# Editing an antibody against a bacterial DUF5615 protein

A glutamine on one helix of the target, a bacterial DUF5615 domain-containing protein, sits where loops from both chains of an antibody Fv meet. Around it lie a hydrophobic patch, several glutamates and a lysine. All structures here are computer models, and every binding outcome is predicted from them rather than measured.

Target sequence: MFKHKILADENIDYLIIKRLKQAGFDVISIAEEYRSISDKEILEISLQFNAVLLTEDSDFGEWIFSHRKKAVSVIFLRYNKTDINSIIDTLISVLKKYEASLINKFIVITTKKIRIRDIP

Starting design: VH: QVQLQESGPGLVKPSETLSLTCTVSGFSISGYFWHWVRQAPGKGLEWLGVILSSGSSMYNTPFTSRLTISVDTSKNQFSLKLSSVTAADTAVYYCARSNLVIIDHWGQGTLVTVSS VL: EIVLTQSPDFQSVTPKEKVTITCRASQSVNDHLHWYQQKPDQSPKLLIKHASELESGIPSRFSGSGSGTDFTLTINSLEAEDAATYYCQQSRNMPFTFGQGTKLEIK

Modelled complex:
């Protein structure tokens, strides 16, 4: 079982959070905890907890690479809203299959493929 | 004004469970991180753990088997239970609030003595 | 775990002198290093956040500097009320950790 906390940024759909919690993952939801928070602050929380950051925000991804934040672990979801159940199933499968291998990685998950990269 | 107040027994017998409650007034418990920190007499500060209003928590490594932090948002309180105490657990216990990364409010502290 | 080592452990000081306290981290904490003051029988009080940002209501004689692993708290022109123990604390990673403390006494 994936043992790290998952930090979901404020744009992650509640259904994703609900399904992750139902599957036994330890999820912190930014939307549930905070009313206003910057991307840098979200990153700092993820580092404090040694969490995997879950986001849909492409600007956040560019910021991570441009600042070479090698200690960060991030899963970036790209999907159409009509595919939410499919992306949830894929996400859960990735978390169960790869576990600790996801730490300190930049992971892109779509409904069709998974890309795992090191942060330069 | 945000105020934090620790409460609980000041004397605990060895091997029993230390139990403290922090009452938060002047502000809702939601939206912040809530910490327990202790200080043995004449010693420095030791971080014990943190809890969020959702119930998500993290404990300092030496305490993972003995420490439970819990939150009751309806009472605007969070609490600490430390099991199997010894004299080494004698300390002033502080509850504290952090705004994200910075602890900015502390309770006044309560001394808990572990003695027969 | 990130260990913070303060220097000195203790210093006896004369009012109006400049006082410097250092904090060294066992690994980089960037600017996530904060300073607290604790007077006898009182709770800690936040003085400096993010290495160098003075907390509201703290006298301007207090200042902080540094980044990464080496940090300094400076008291310019010490006042008698500054007799206290000073702690650095890092928030880069949990567990949060504190330095061992630096006690300042007045001569």
């Amino acid at each position: 079982m994936f043992k790290h906390k998952i930090l979901a940024d404020e744009n992650i759909d509640y259904l994703i959070i609900k399904r992750l919690k139902q599957a036994g993952f330890d999820v912190i939801s930014i939307a549930e905890e905070y009313r206003s928070i910057s991307d840098k602050e979200i990153l700092e929380i993820s580092l404090q907890f040694n969490a995997v950051l879950l986001t849909e925000d492409s600007d956040f991804g560019e910021w991570i690479f441009s600042h070479r934040k090698k200690a960060v672990s991030v899963i970036f979801l790209r999907y159409n809203k009509t595919d939410i159940n499919s992306i949830i199933d894929t996400l859960i499968s990735v978390l169960k299959k790869y576990e600790a291998s996801l730490i300190n990685k930049f992971i892109v998950i779509t409904t069709k493929k998974i890309r795992i990269r090191d942060i330069p | 004004q945000v105020q934090l107040q620790e409460s609980g027994p000041g004397l605990v017998k060895p091997s029993e469970t230390l139990s403290l409650t922090c009452t938060v007034s002047g502000f809702s418990i939601s939206g912040y991180f809530w910490h327990w920190v202790r200080q043995a007499p004449g010693k420095g500060l030791e971080w014990l753990g943190v809890i969020l209003s959702s119930g998500s928590s993290m404990y300092n490594t030496p305490f993972t088997s003995r420490l439970t932090i819990s939150v009751d948002t309806s009472k605007n309180q969070f609490s600490l239970k430390l099991s199997s105490v010894t004299a080494a657990d004698t300390a002033v216990y502080y509850c504290a609030r952090s705004n994200l990364v910075i602890i900015d409010h502390w309770g006044q502290g309560t001394l808990v003595t572990v003695s027969s | 775990e990130i260990v913070l080592t303060q220097s000195p452990d203790f210093q006896s000081v004369t009012p109006k002198e400049k006082v410097t306290i250092t904090c060294r981290a066992s690994q980089s904490v960037n600017d996530h290093l904060h300073w607290y003051q604790q007077k006898p029988d009182q709770s800690p009080k936040l003085l400096i956040k993010h290495a160098s940002e003075l907390e509201s209501g703290i006298p301007s004689r207090f200042s902080g500097s540094g980044s990464g692993t080496d940090f300094t708290l400076t008291i310019n022109s010490l006042e008698a009320e500054d007799a206290a123990t000073y702690y650095c604390q890092q928030s880069r990673n949990m567990p949060f950790t504190f330095g061992q403390g630096t006690k300042l006494e007045i001569k």

HC and LC mark the antibody's heavy and light chains, each numbered sequentially, and residues without a chain label belong to the target. The glutamine is Q48. Each variant is made from the running best, initially the starting design, and compared with it.

## 1. LC position 92

What happens with R to F at position 92, in LC CDR3?

Result: The variant is predicted to bind much more weakly. LC R92 rests against L47, a seemingly suitable partner for phenylalanine, yet the variant has no reliable modelled pose. A rigid ring may fit poorly where a flexible chain can cover the leucine and leave its charge in water.

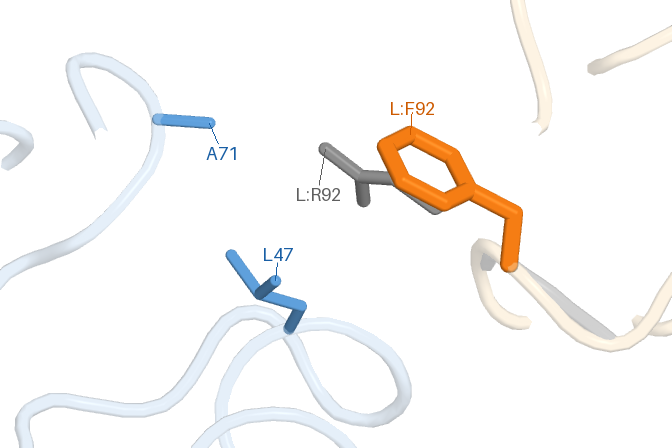
LC R to F at position 92, overlaid on the earlier pose, with the old side chain gray, the new one orange and target L47 and A71 blue. Throughout, dashed lines are the polar contacts of just the one model drawn; a bond that most other predictions lack is treated as absent in the text.

## 2. LC position 96

How does F to I at position 96, also in LC CDR3, fare?

Result: Predicted binding is weaker. LC F96 lies against Q48, while the isoleucine's contacts are uncertain. A flat ring probably covers the glutamine better than a smaller, branched side chain.

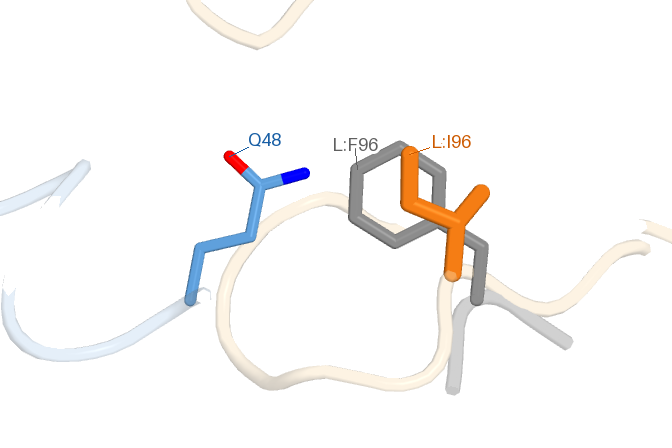
LC F to I at position 96, beside target Q48.

## 3. HC position 52

What follows from L to F at position 52, in HC CDR2?

Result: This variant is expected to bind far more weakly. HC L52 nestles against I28 and E33, and with phenylalanine the antibody cannot be placed with confidence. Both side chains are hydrophobic, so size or shape is the likelier problem.

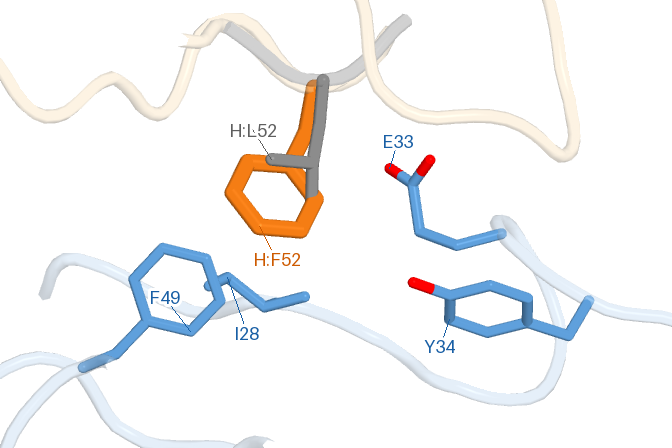
HC L to F at position 52, among target I28, E33, Y34 and F49.

## 4. HC position 52 and LC position 32

What about L to H at HC position 52, together with H to L at LC position 32?

Result: The pair is predicted to bind much more weakly, and no dependable pose emerges. A polar ring replaces the leucine beside I28. In CDR1, LC H32 touches and hydrogen-bonds to E44, a bond that a leucine side chain cannot make. Either edit could be responsible.

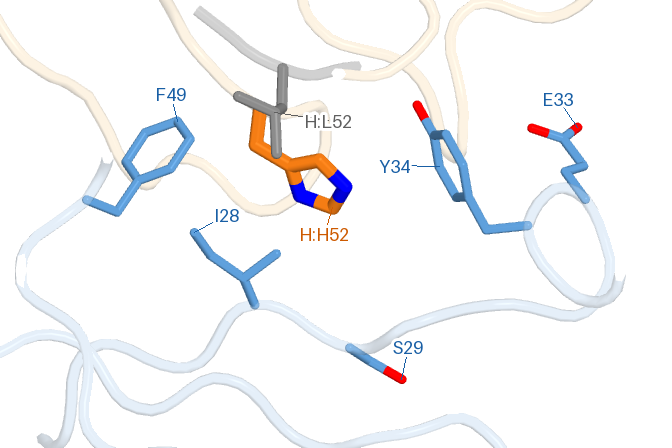
HC L to H at position 52, with target I28, S29, E33, Y34 and F49.

## 5. HC position 54 and LC position 94

How do S to R at HC position 54 and M to N at LC position 94 act together?

Result: The variant binds more weakly in the prediction. HC S54, in CDR2, hydrogen-bonds to E33. LC M94, in CDR3, bonds backbone to backbone with Q48 and leans on Q48 and F49. The new contacts are unresolved. Arginine may crowd its site despite an attractive charge, or asparagine may cover F49 poorly.

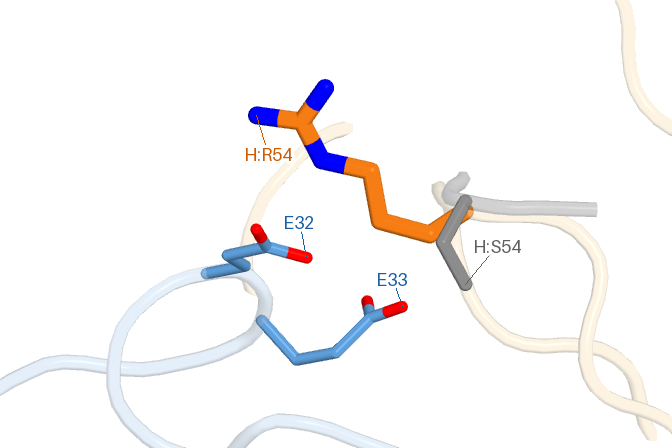
HC S to R at position 54, near target E32 and E33.

## 6. HC position 53 and LC position 96

What comes of S to D at HC position 53 with F to L at LC position 96?

Result: Much weaker binding is predicted, without a trustworthy pose. HC S53, in CDR2, hydrogen-bonds to E33, which aspartate would probably repel. The LC edit also removes the ring beside Q48, so the two effects cannot be separated.

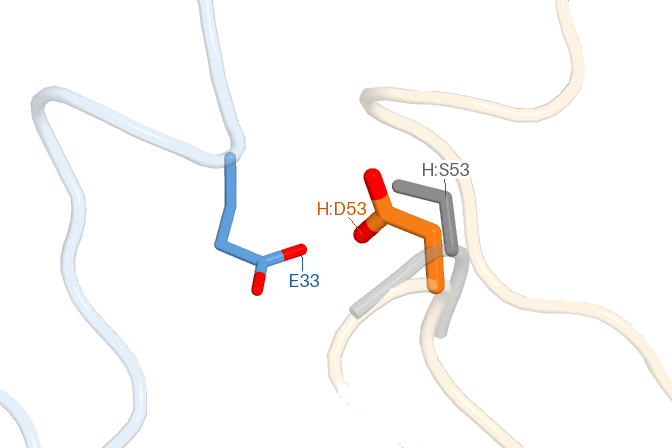
HC S to D at position 53, beside target E33.

## 7. HC position 56

What does S to K at position 56, in HC CDR2, do?

Result: The antibody is predicted to bind far more weakly. HC S56 accepts a hydrogen bond from K5. The variant's placement is uncertain, but a lysine side chain cannot accept that bond and would plausibly repel K5.

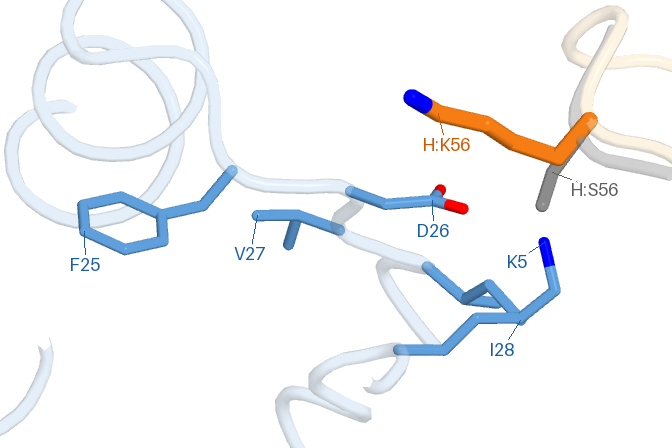
HC S to K at position 56, overlaid on the earlier pose near target K5, D26 and I28.

## 8. LC position 96

What is the effect of F to N at LC position 96?

Result: It is expected to bind more weakly. Asparagine could in principle hydrogen-bond to Q48, but no convincing pose supports this. Since hydrophobic isoleucine also falls short, the broad face of LC F96 seems to be what suits the glutamine.

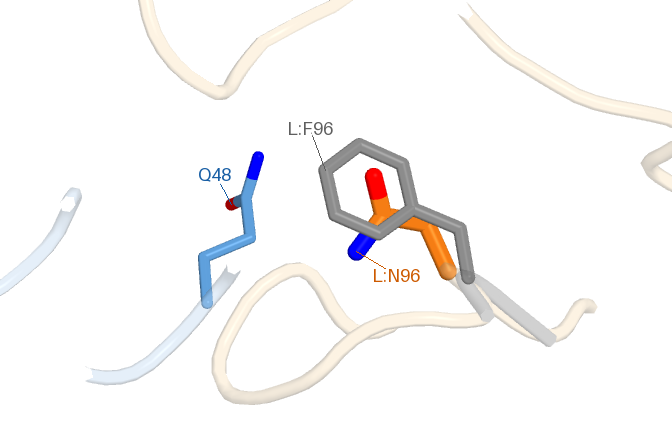
LC F to N at position 96, beside target Q48.

## 9. HC position 101

How does V to L at position 101, in HC CDR3, compare?

Result: Computed binding weakens. HC V101 sits against Q48, and the leucine's contacts cannot be assigned. The longer side chain may be hard to accommodate where HC and LC loops converge.

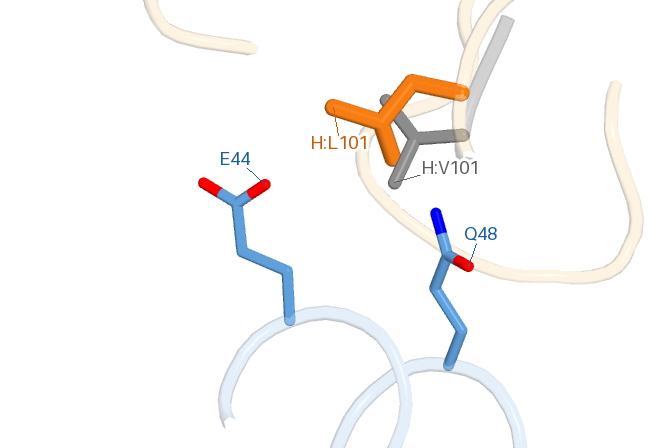
HC V to L at position 101, with target E44 and Q48.

## 10. HC position 54

What happens with S to A at HC position 54?

Result: The variant is predicted to bind more tightly and becomes the running best. Alanine gives up serine's side-chain hydrogen bond to E33, keeps the backbone bond and packs against that glutamate. Elsewhere, HC L100 gains a backbone hydrogen bond to Q48, while HC S56 loses its bond to K5 and HC V101 eases away from Q48.

A hydroxyl must shed water to form a bond at an interface, so trading it for snug packing may cost little. The shifts elsewhere could also contribute.

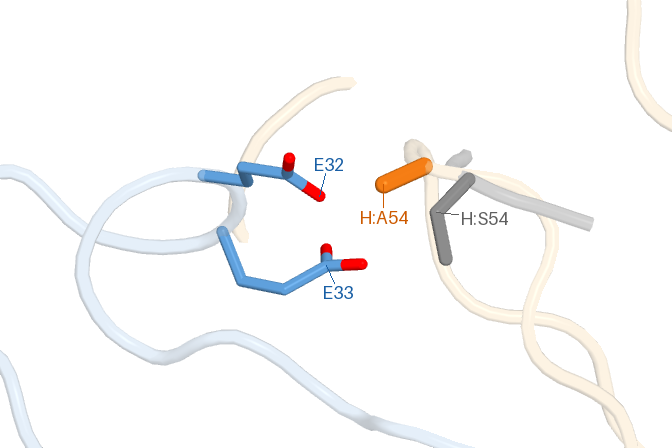
HC S to A at position 54, near target E32 and E33.

## 11. HC position 100

What does L to I at position 100, in HC CDR3, change?

Result: Predicted binding tightens, and the edit joins HC A54 in the running best. Isoleucine keeps leucine's contacts with Y34, E41 and I45 and its backbone bond to Q48, and it also reaches E44. Branching closer to the backbone seems to fit the same hydrophobic bulk better against this helix.

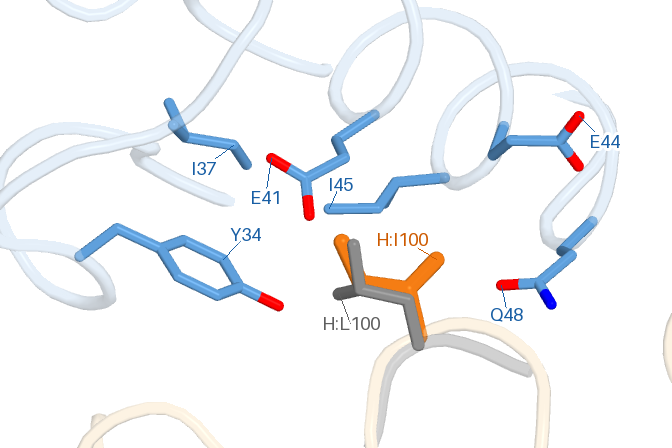
HC L to I at position 100, among target Y34, I37, E41, E44, I45 and Q48.

## 12. HC position 101

How does V to S at HC position 101 fare?

Result: This variant is predicted to bind much more weakly and has no settled pose. In the running best, HC V101 only grazes E44 and Q48, so its contacts do not explain so large a loss. With leucine also unfavorable, valine's compact, branched shape may be supporting the loop.

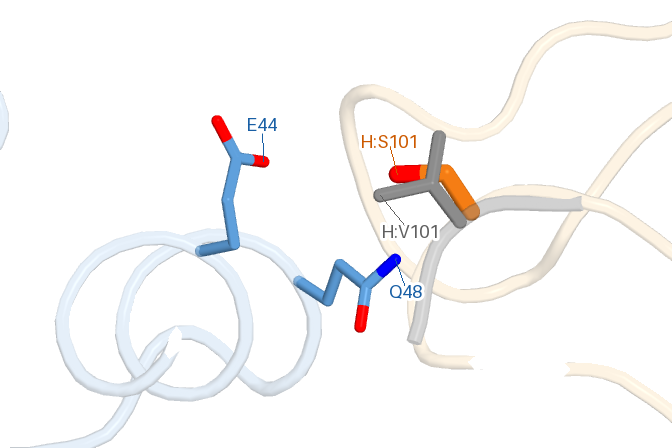
HC V to S at position 101, overlaid on the earlier pose beside target E44 and Q48.

## 13. HC positions 31 and 58

What follows from G to F at HC position 31 with M to S at HC position 58?

Result: Far weaker binding is expected, and the new arrangement is uncertain. HC G31, in CDR1, just brushes E33 and Y34, while HC M58, in CDR2, lies across K5 and F49. The ring might crowd or reshape its loop, and serine might leave F49 less covered, but neither edit is tested alone.

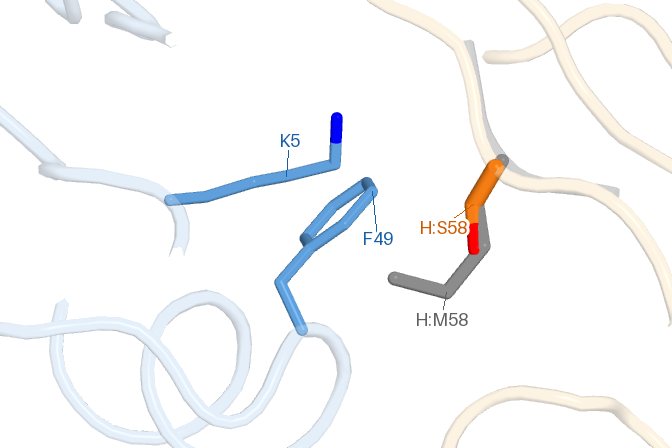
HC M to S at position 58, with target K5 and F49.

## 14. HC position 53 and LC position 92

What about S to E at HC position 53 with R to L at LC position 92?

Result: The combination is predicted to bind much more weakly and cannot be positioned reliably. HC S53 bonds to E33 through both backbone and side chain, and glutamate would bring like charges together. LC R92, on L47, is also replaced, so charge repulsion is only one possible cause.

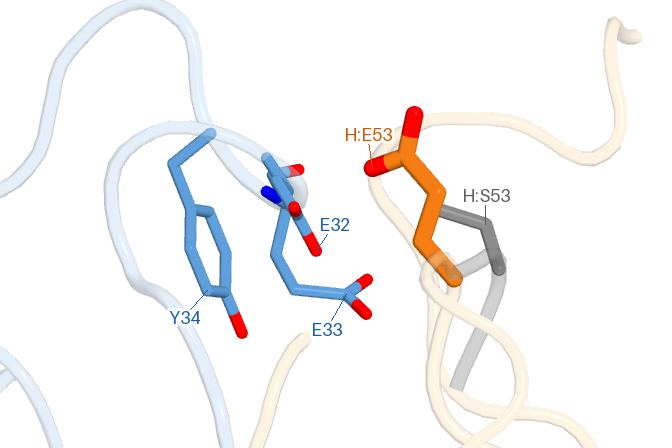
HC S to E at position 53, overlaid on the earlier pose near target E32, E33 and Y34.

## 15. HC position 52

What is the effect of L to Y at HC position 52?

Result: Modelled binding is far weaker. HC L52 presses against E33 in the running best, and tyrosine yields no clear pose. Together with the phenylalanine and histidine variants, this suggests a space poorly shaped for rings.

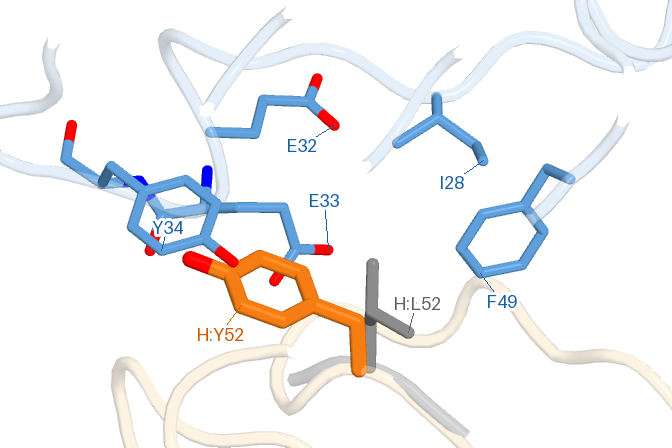
HC L to Y at position 52, overlaid on the earlier pose among target I28, E33, Y34 and F49.

## 16. HC positions 29 and 33

How do I to L at position 29 and F to P at position 33, both in HC CDR1, act together?

Result: The variant is predicted to bind more tightly, and both edits enter the running best. HC position 29 makes no lasting target contact before or after. HC F33 touches F49, whereas HC P33 rests on Y34. Elsewhere, HC L52 regains I28, HC S56 recovers its bond to K5, and HC I100 reaches I37 but loses its backbone bond to Q48.

Small, rigid proline may let the neighboring loops settle differently, and HC L29 may adjust CDR1 from within. Neither can be credited alone.

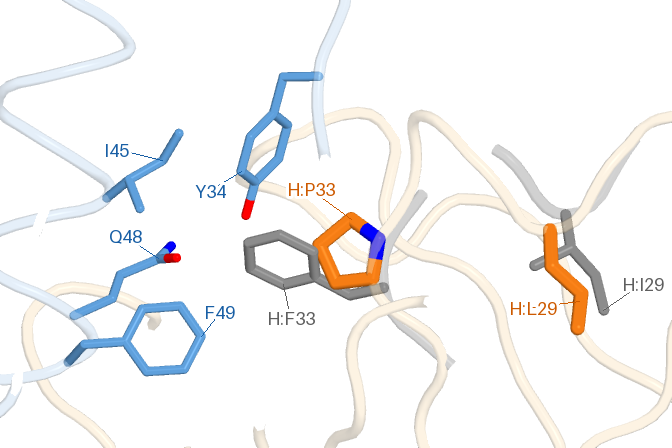
HC F to P at position 33 and I to L at position 29, with target Y34, I45, Q48 and F49.

## The best design

The overall best carries HC L29, HC P33, HC A54 and HC I100, with LC unchanged. It is predicted to bind much more tightly than the starting design, and its interface is modelled with confidence.

Final design: VH: QVQLQESGPGLVKPSETLSLTCTVSGFSLSGYPWHWVRQAPGKGLEWLGVILSAGSSMYNTPFTSRLTISVDTSKNQFSLKLSSVTAADTAVYYCARSNIVIIDHWGQGTLVTVSS VL: EIVLTQSPDFQSVTPKEKVTITCRASQSVNDHLHWYQQKPDQSPKLLIKHASELESGIPSRFSGSGSGTDFTLTINSLEAEDAATYYCQQSRNMPFTFGQGTKLEIK

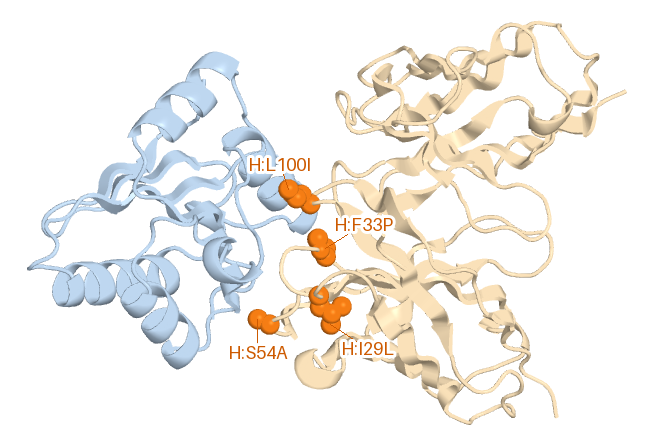
The whole final complex, with the target pale blue, the binder pale orange and side chains that differ from the start as orange spheres.

## What this target wants

Around Q48, the predictions favor backbone hydrogen bonds combined with close packing. In the final model, HC V101, LC S91 and LC M94 supply those bonds, and the ring of LC F96 lies against the glutamine. Along the same helix, LC H32 and LC H50 hydrogen-bond to E44, LC R92 rests on L47, and LC N93 bonds to the L47 backbone.

On the hydrophobic patch, the favored side chains are nonaromatic and closely fitted. HC I100 spans Y34, I37 and I45, HC P33 meets Y34, and HC L52, HC M58 and LC M94 help cover F49. Beside E33 and K5, the predictions favor small residues: serine at HC positions 53 and 56, and alanine at HC position 54.

They argue against rings at HC position 52, phenylalanine at LC position 92, lysine facing K5, removing the ring at LC position 96, and replacing HC V101 with a longer or polar residue. Acidic side chains facing E33 also look unfavorable, although that evidence comes only from paired edits.